Biochemist: The target is a HEPN AbiJ-N-terminal domain-containing protein from an Acidobacteriota bacterium, possibly just one domain. The site is a helical face with neighbouring strands and loops.

Target sequence: MVYGDEHAAATFQKACNDLFEREVSGYRFVDGKVAPITSQEEVGEVEEAANVAGRMKPGAVHFQRALELLADRKSPDYRYSVKESISAVEAACRVLAGKPKAQLTDLLRKVKDTVGLHPALEKAFVSMYGYTSDEQGVRHSLLDESNLTFEDAKFMLVSCAAFVNYLRAKAARSGLGL

Starting minibinder, 64 residues: VEELKRKLREWIEEYPNPKQRAALRKALAMLDADPDILAHPGSDSSRAFYDALAEAYEEFRRGR

Computed backbone of the complex, before any changes:
């Protein structure tokens, strides 16, 4: 049945993933893209973060783009995928902090106070951002003295998705409307 | 492999969208030509197979 395209799409994707698992494929459908991500936990975090609606949708769009770039089987762009993952966190934090123009470090500081993020977690993500965020270094960074790999892009996508999902959960517990 | 082929044939009959059926037929033809295609990650034929399935998925998101 093809009516209710969202339901049919989900059914098709699930059936493909079940068959891919049985055939020991290294690929799965993740949010409509075929990507080399086989961990169910990783798939779940990315799909959750990429499918939020409402005020948090700008971050979800960035995650969708990051996944598309990583999953491009012919010409993947791992460097730009990492950039989109970071942009997703920035967009999410702008919404949570109510600050459309601040830089990520200021956004994280404000979000920490707003949702009760532990200072060590704030510092950890600032360090991840610094790892990728030097104006030249982000795009041509320490990772990139040779080249940026699929594993780097996947790590960033999954980690940023999980972090945004975590921030959303913290915000919900603090009574923020999202 | 035979289970995947059977499922592809079922989907071709079930889904009325001509572009979707064409994509599924491409995937089935590739699987007929190389039954171990899922075991060749990163090959040109493997990429084409997954592209055909992704193409079939995208037709659910397009208007009819």
């Amino acid at each position: 049945m093809v009516y209710g395209d969202e339901h049919a799409a989900a059914t098709f994707q699930k059936a493909c993933n079940d068959l891919f698992e049985r055939e020991v494929s290294g690929y799965r459908f993740v949010d409509g893209k075929v990507a080399p991500i086989t961990s169910q936990e990783e798939v779940g975090e990315v799909e959750e973060a990429a499918n939020v609606a409402g005020r948090m949708k700008p971050g979800a769009v960035h995650f969708q783009r990051a996944l598309e770039l990583l999953a491009d089987r012919k010409s993947p762009d791992y460097r730009y995928s990492v950039k989109e993952s970071i942009s997703a966190v920035e967009a999410a934090c702008r919404v949570l902090a109510g600050k459309p123009k601040a830089q990520l470090t200021d956004l994280l500081r404000k979000v920490k106070d707003t949702v009760g993020l532990h200072p060590a977690l704030e510092k950890a993500f600032v360090s991840m951002y610094g790892y990728t965020s030097d104006e030249q270094g982000v795009r041509h960074s320490l990772l990139d003295e040779s080249n940026l790999t699929f594993e780097d892009a996947k790590f960033m996508l999954v980690s940023c998705a999980a972090f945004v999902n975590y921030l959303r959960a913290k915000a919900a517990r603090s009574g923020l409307g999202l | 492999v035979e289970e995947l082929k059977r499922k592809l044939r079922e989907w071709i009959e079930e889904y009325p969208n001509p572009k979707q059926r064409a994509a599924l037929r491409k995937a089935l033809a590739m699987l007929d030509a190389d039954p171990d295609i899922l075991a060749h990650p990163g090959s040109d034929s493997s990429r084409a197979f997954y592209d055909a399935l992704a193409e079939a998925y995208e037709e659910f998101r397009r208007g009819r």

Structural biologist: The target's F12, C16, L19, F20 and F29 form a hydrophobic surface bordered by charged D5, R22, E23, K33 and R73. All structures and outcomes here are model predictions, so experiments might disagree.

Biochemist: Would V1->I with K7->Y make the binder better?

Structural biologist: Probably not; it looks far worse. In the parent, V1 at the N-terminus makes a backbone hydrogen bond to the target's E23, and K7 in helix 1 rests against its L19. The variant has no reliable pose. A tyrosine ring may fit poorly where flexible lysine lay, but either substitution could be responsible.

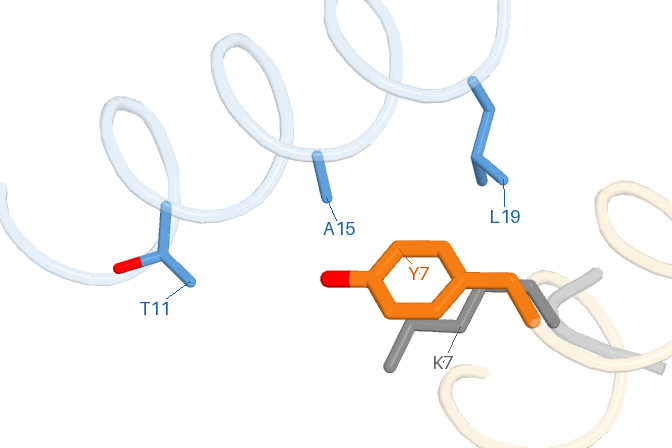
K7->Y near the target's T11, A15 and L19, with the old side chain gray, the new one orange and target residues blue. In every panel, a dashed line is a polar contact in that particular model; the description keeps to bonds found in a majority of the models.

Biochemist: Do V1->A and A23->L give a better or a worse binder?

Structural biologist: A better one, by prediction, and it becomes the parent. A1 keeps the backbone hydrogen bond to the target's E23, which needs no particular side chain. The binder's position 23, in helix 2, makes no lasting contact either way. The contacts don't explain the gain.

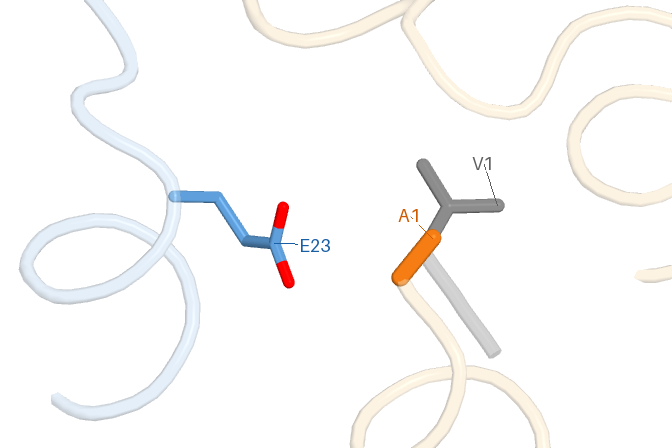
V1->A beside the target's E23.

Biochemist: Suppose I order E3->D with L4->W. Does it bind better or worse than the parent?

Structural biologist: Worse; predicted binding drops sharply. In helix 1, D3 keeps the salt bridge to the target's R22 but loses its L19. Where L4 touched only L19, W4 also reaches the target's C16, F20 and E23. Meanwhile the binder's L38 and L53 both lose F20, and L38 loses E23, so the bulky indole may be displacing its neighbours.

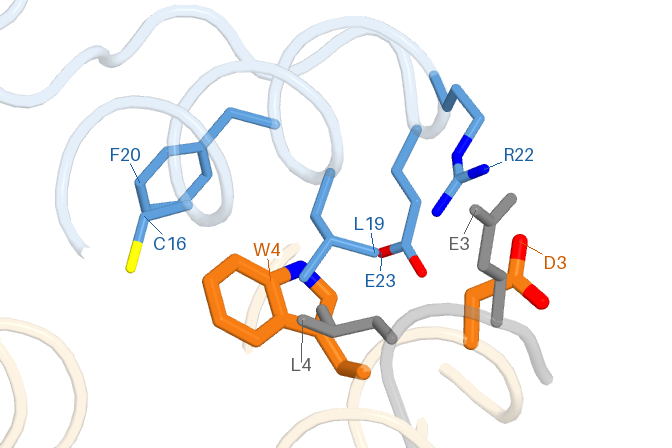
L4->W and E3->D with the target's C16, L19, F20, R22 and E23.

Biochemist: Describe how the variant with E3->K and E58->Q binds.

Structural biologist: Much as the parent does, in the model, so the parent stays. K3 gives up L19 and the salt bridge to R22, lying against that target arginine despite their like charges. In helix 3, Q58 trades a salt bridge with the target's K33 for a hydrogen bond to its G32 backbone. Neither bridge seems essential.

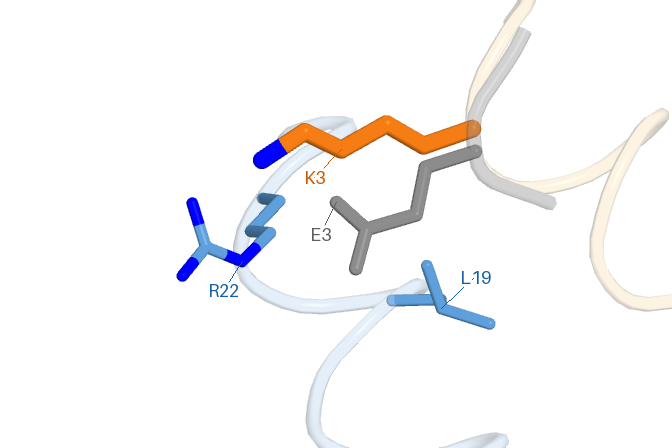
E3->K near the target's L19 and R22.

Biochemist: Would W11->L, D51->R and Y57->W be worth keeping?

Structural biologist: No, predicted binding declines steeply, with no dependable pose. The parent's W11, in helix 1, covers the target's F12, A15 and C16. From helix 3, D51 pairs with the target's R73, while Y57 spans its A9, F12, Q13, F29 and G32. Lost hydrophobic cover, charge repulsion and crowding are all plausible causes, and this step can't separate them.

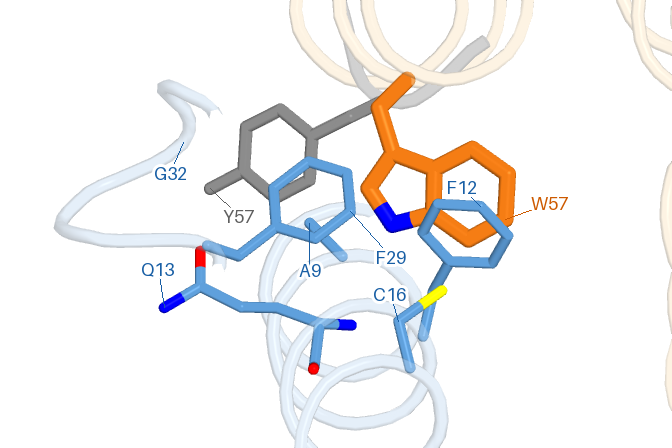
Y57->W laid onto the parent's pose, with the target's A9, F12, Q13, F29 and G32.

Biochemist: Would binding be better or worse after A1->M and F60->L?

Structural biologist: Neither; it is expected to be similar, and we keep the parent. M1 retains the backbone bond to the target's E23. In helix 3, L60 covers the target's A8, A9 and F12 as phenylalanine did, suggesting an aliphatic side chain suffices. The binder's R61 gains A9, while its Y15 loses F12 and its L38 loses F20.

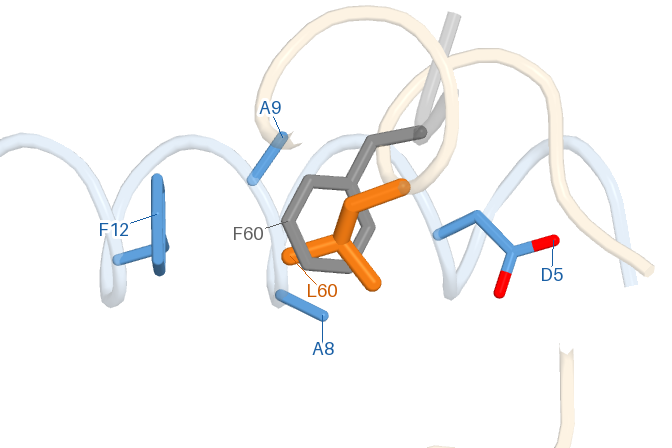
F60->L with the target's D5, A8, A9 and F12.

Biochemist: Would F60->L paired with E58->D improve the binder?

Structural biologist: Probably not; it looks unchanged and isn't adopted. The shorter D58 no longer reaches the target's K33. L60 holds the same patch, adding the target's G4 and a backbone hydrogen bond with its D5. Among other shifts, the binder's R61 forms a salt bridge with the target's E6, perhaps offsetting the lost one.

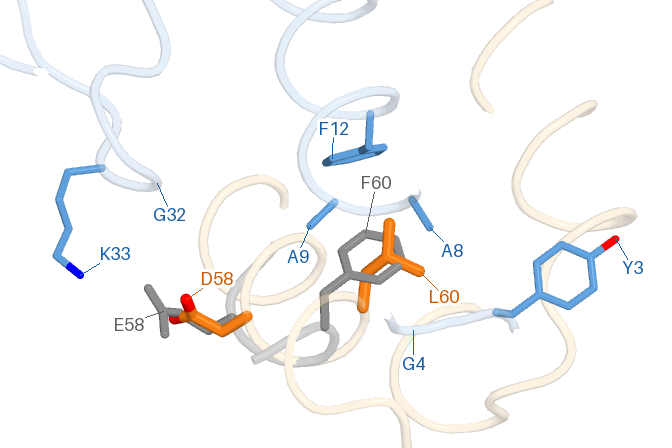
F60->L and E58->D near the target's G4, A8, A9, F12 and K33.

Biochemist: Do R9->E and Y50->R make a better or a worse binder?

Structural biologist: A far worse one, by prediction, with no trustworthy pose. R9 in helix 1 has no stable target contact, whereas Y50 in helix 3 nestles among the target's F20, Y27 and V34 and hydrogen-bonds to its S25. I suspect arginine suits that hydrophobic pocket poorly, especially near the target's R73, though E9 could also affect the binder's fold.

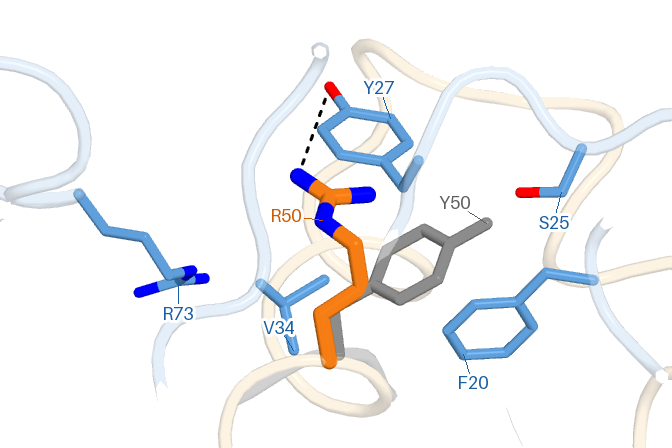
Y50->R among the target's F20, S25, Y27, V34 and R73.

Biochemist: If I order E3->P with R47->N, should I expect better or worse binding?

Structural biologist: Better; predicted binding improves, and this is the new parent. P3 gives up the salt bridge and only grazes the target's L19, R22 and E23. In helix 3, N47 still touches the target's R73, which the binder's Y50 now contacts too. Proline may suit the start of helix 1, and asparagine removes a positive charge beside R73; either could help.

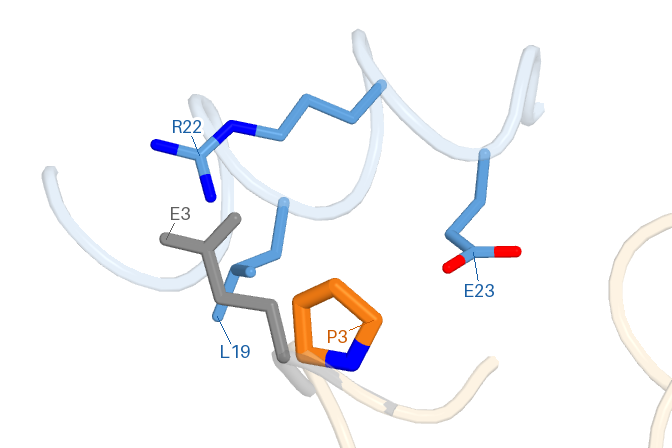
E3->P near the target's L19, R22 and E23.

Biochemist: How does the variant with Y50->A and D51->E compare with the parent?

Structural biologist: It is predicted to bind far more weakly, and it finds no convincing pose. Alanine removes the ring that filled the pocket at the target's F20, Y27 and V34, along with the hydrogen bond to its S25. E51 keeps the charge that paired with the target's R73 but reaches farther. The emptied pocket seems the likelier cause.

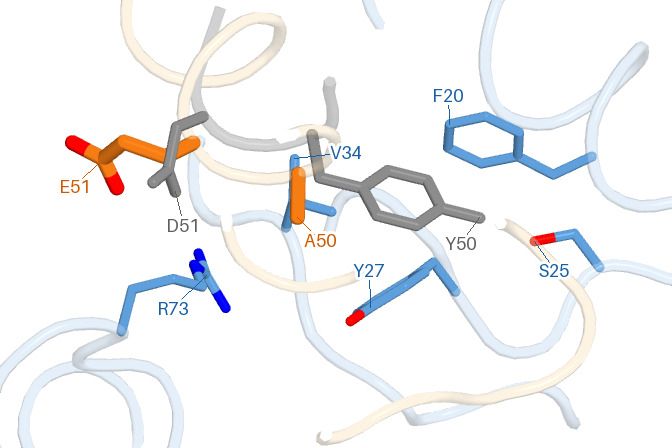
Y50->A and D51->E with the target's F20, S25, Y27, V34 and R73.

Biochemist: Are N17->Y, D32->E and L53->F worth adopting?

Structural biologist: Yes, predicted binding improves, so all three enter the parent. In a binder loop, N17 touched and hydrogen-bonded to the target's Y3; Y17 does both with its D5 instead. Position 32, in helix 2, stays off the interface. In helix 3, F53 keeps the target's F20 and F29 and adds C16, while the binder's A56 gains F12. Fuller hydrophobic packing may help, though no substitution is isolated.

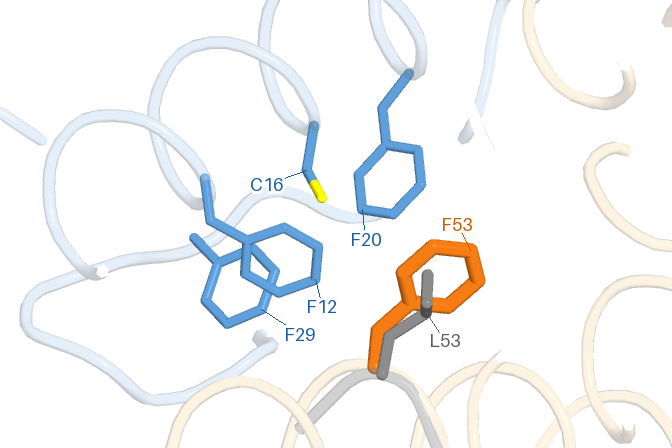
L53->F with the target's F12, C16, F20 and F29.

Biochemist: Better or worse after P3->I, L24->M and F60->Y?

Structural biologist: Worse, the model suggests. P3 lay against the target's R22; I3 instead makes a backbone hydrogen bond to its E23. M24, in helix 2, touches the target's F12 as leucine did. Y60 keeps the target's A8, A9 and F12 but loses D5, and the binder's E58 loses its salt bridge. Losing proline's rigidity or adding a hydroxyl might matter, but the contacts give no clear cause.

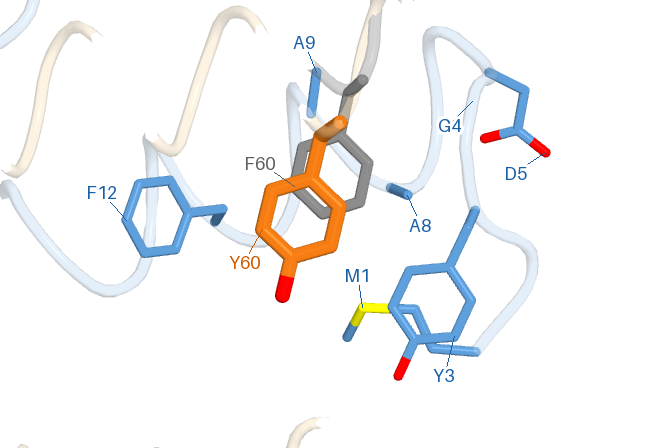
F60->Y near the target's D5, A8, A9 and F12.

Biochemist: Would L38->A with Y50->F make the binder better?

Structural biologist: Probably not; it looks worse. The loop residue L38 touched the target's F20, E23 and S25. A38 keeps E23 and makes a backbone hydrogen bond to S25, but loses F20. F50 preserves the ring's contacts without tyrosine's hydrogen bond to S25. Either loss could matter, though the retained ring may explain why this variant holds a pose, unlike those with R50 or A50.

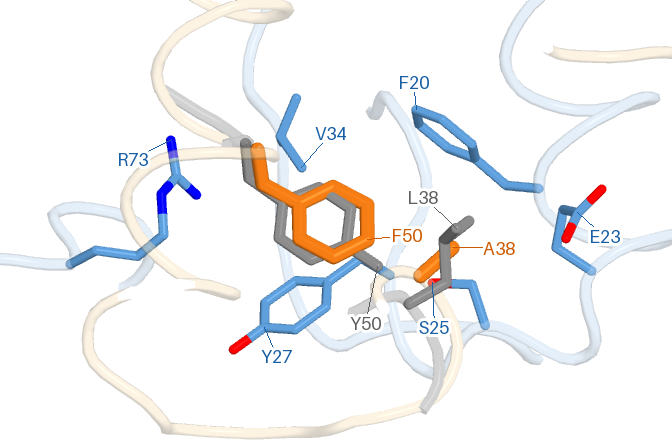
Y50->F and L38->A with the target's F20, E23, S25, Y27, V34 and R73.

Biochemist: Do Y17->D and N47->E give a better or a worse binder?

Structural biologist: A worse one, by prediction. D17 loses both the packing and the hydrogen bond with the target's D5, plausibly because it is short and shares that residue's charge. E47 touches the target's R73 as asparagine did, without forming a salt bridge. The binder's R61 also comes near the target's like-charged K33.

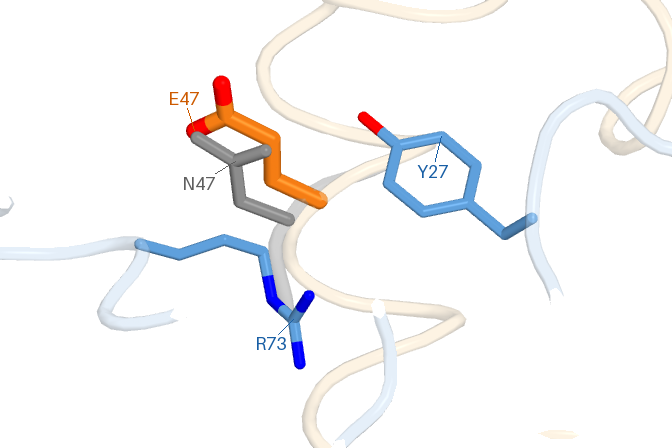
N47->E near the target's Y27 and R73.

Biochemist: Suppose I order D51->N, F53->W and G63->T. Better or worse than the parent?

Structural biologist: Worse; predicted binding falls heavily and no credible pose emerges. N51 lacks the charge for the salt bridge to the target's R73. Tryptophan may overfill the space F53 occupies against the target's C16, F20 and F29. G63, in the binder's tail, only brushed the target's V2 and D5. The blame can't be divided.

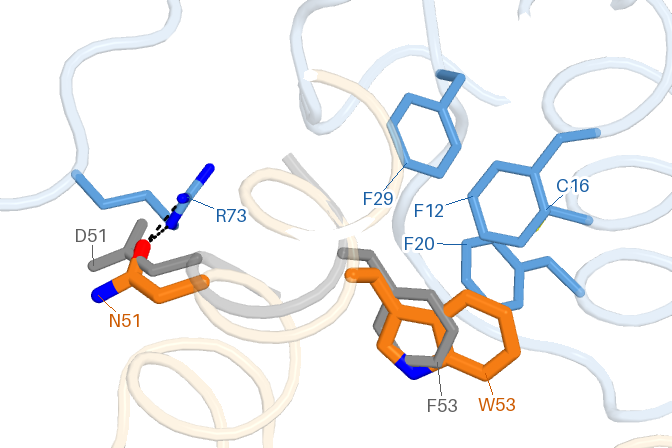
F53->W and D51->N with the target's F12, C16, F20, F29 and R73.

Biochemist: Which design is best overall?

Structural biologist: The current parent, carrying V1->A, E3->P, N17->Y, A23->L, D32->E, R47->N and L53->F. It is predicted to bind far better than the start, with a confidently modelled interface.

Final sequence: AEPLKRKLREWIEEYPYPKQRALLRKALAMLEADPDILAHPGSDSSNAFYDAFAEAYEEFRRGR

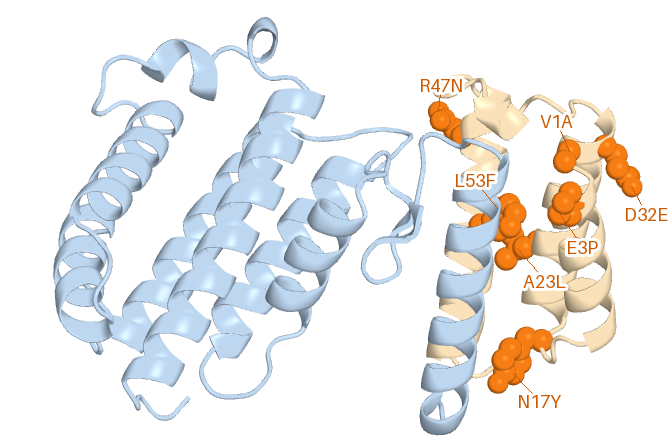
The final complex, with the target pale blue, the binder pale orange and side chains that differ from the start as orange spheres.

Biochemist: So what does this target want from a binder?

Structural biologist: The predictions favor well-fitted hydrophobic cover, with the binder's W11, Y50, F53 and Y57 over the target's F12, C16, F20 and F29, and the binder's L4 and L38 alongside. Binder position 50 appears to need a ring, preferably tyrosine for the hydrogen bond to the target's S25, while position 60 accepts phenylalanine or leucine. At the edges, they favor the binder's D51 and neutral N47 by the target's R73, Y17 against its D5, and proline starting helix 1. Salt bridges to the target's R22 and K33 look dispensable.

They disfavor tryptophan at binder positions 4, 53 or 57, tyrosine at 7 or 60, aspartate at 17, shrinking W11 or L38, and replacing Y50 or D51. Since the substitutions came in groups, each of these preferences remains an inference.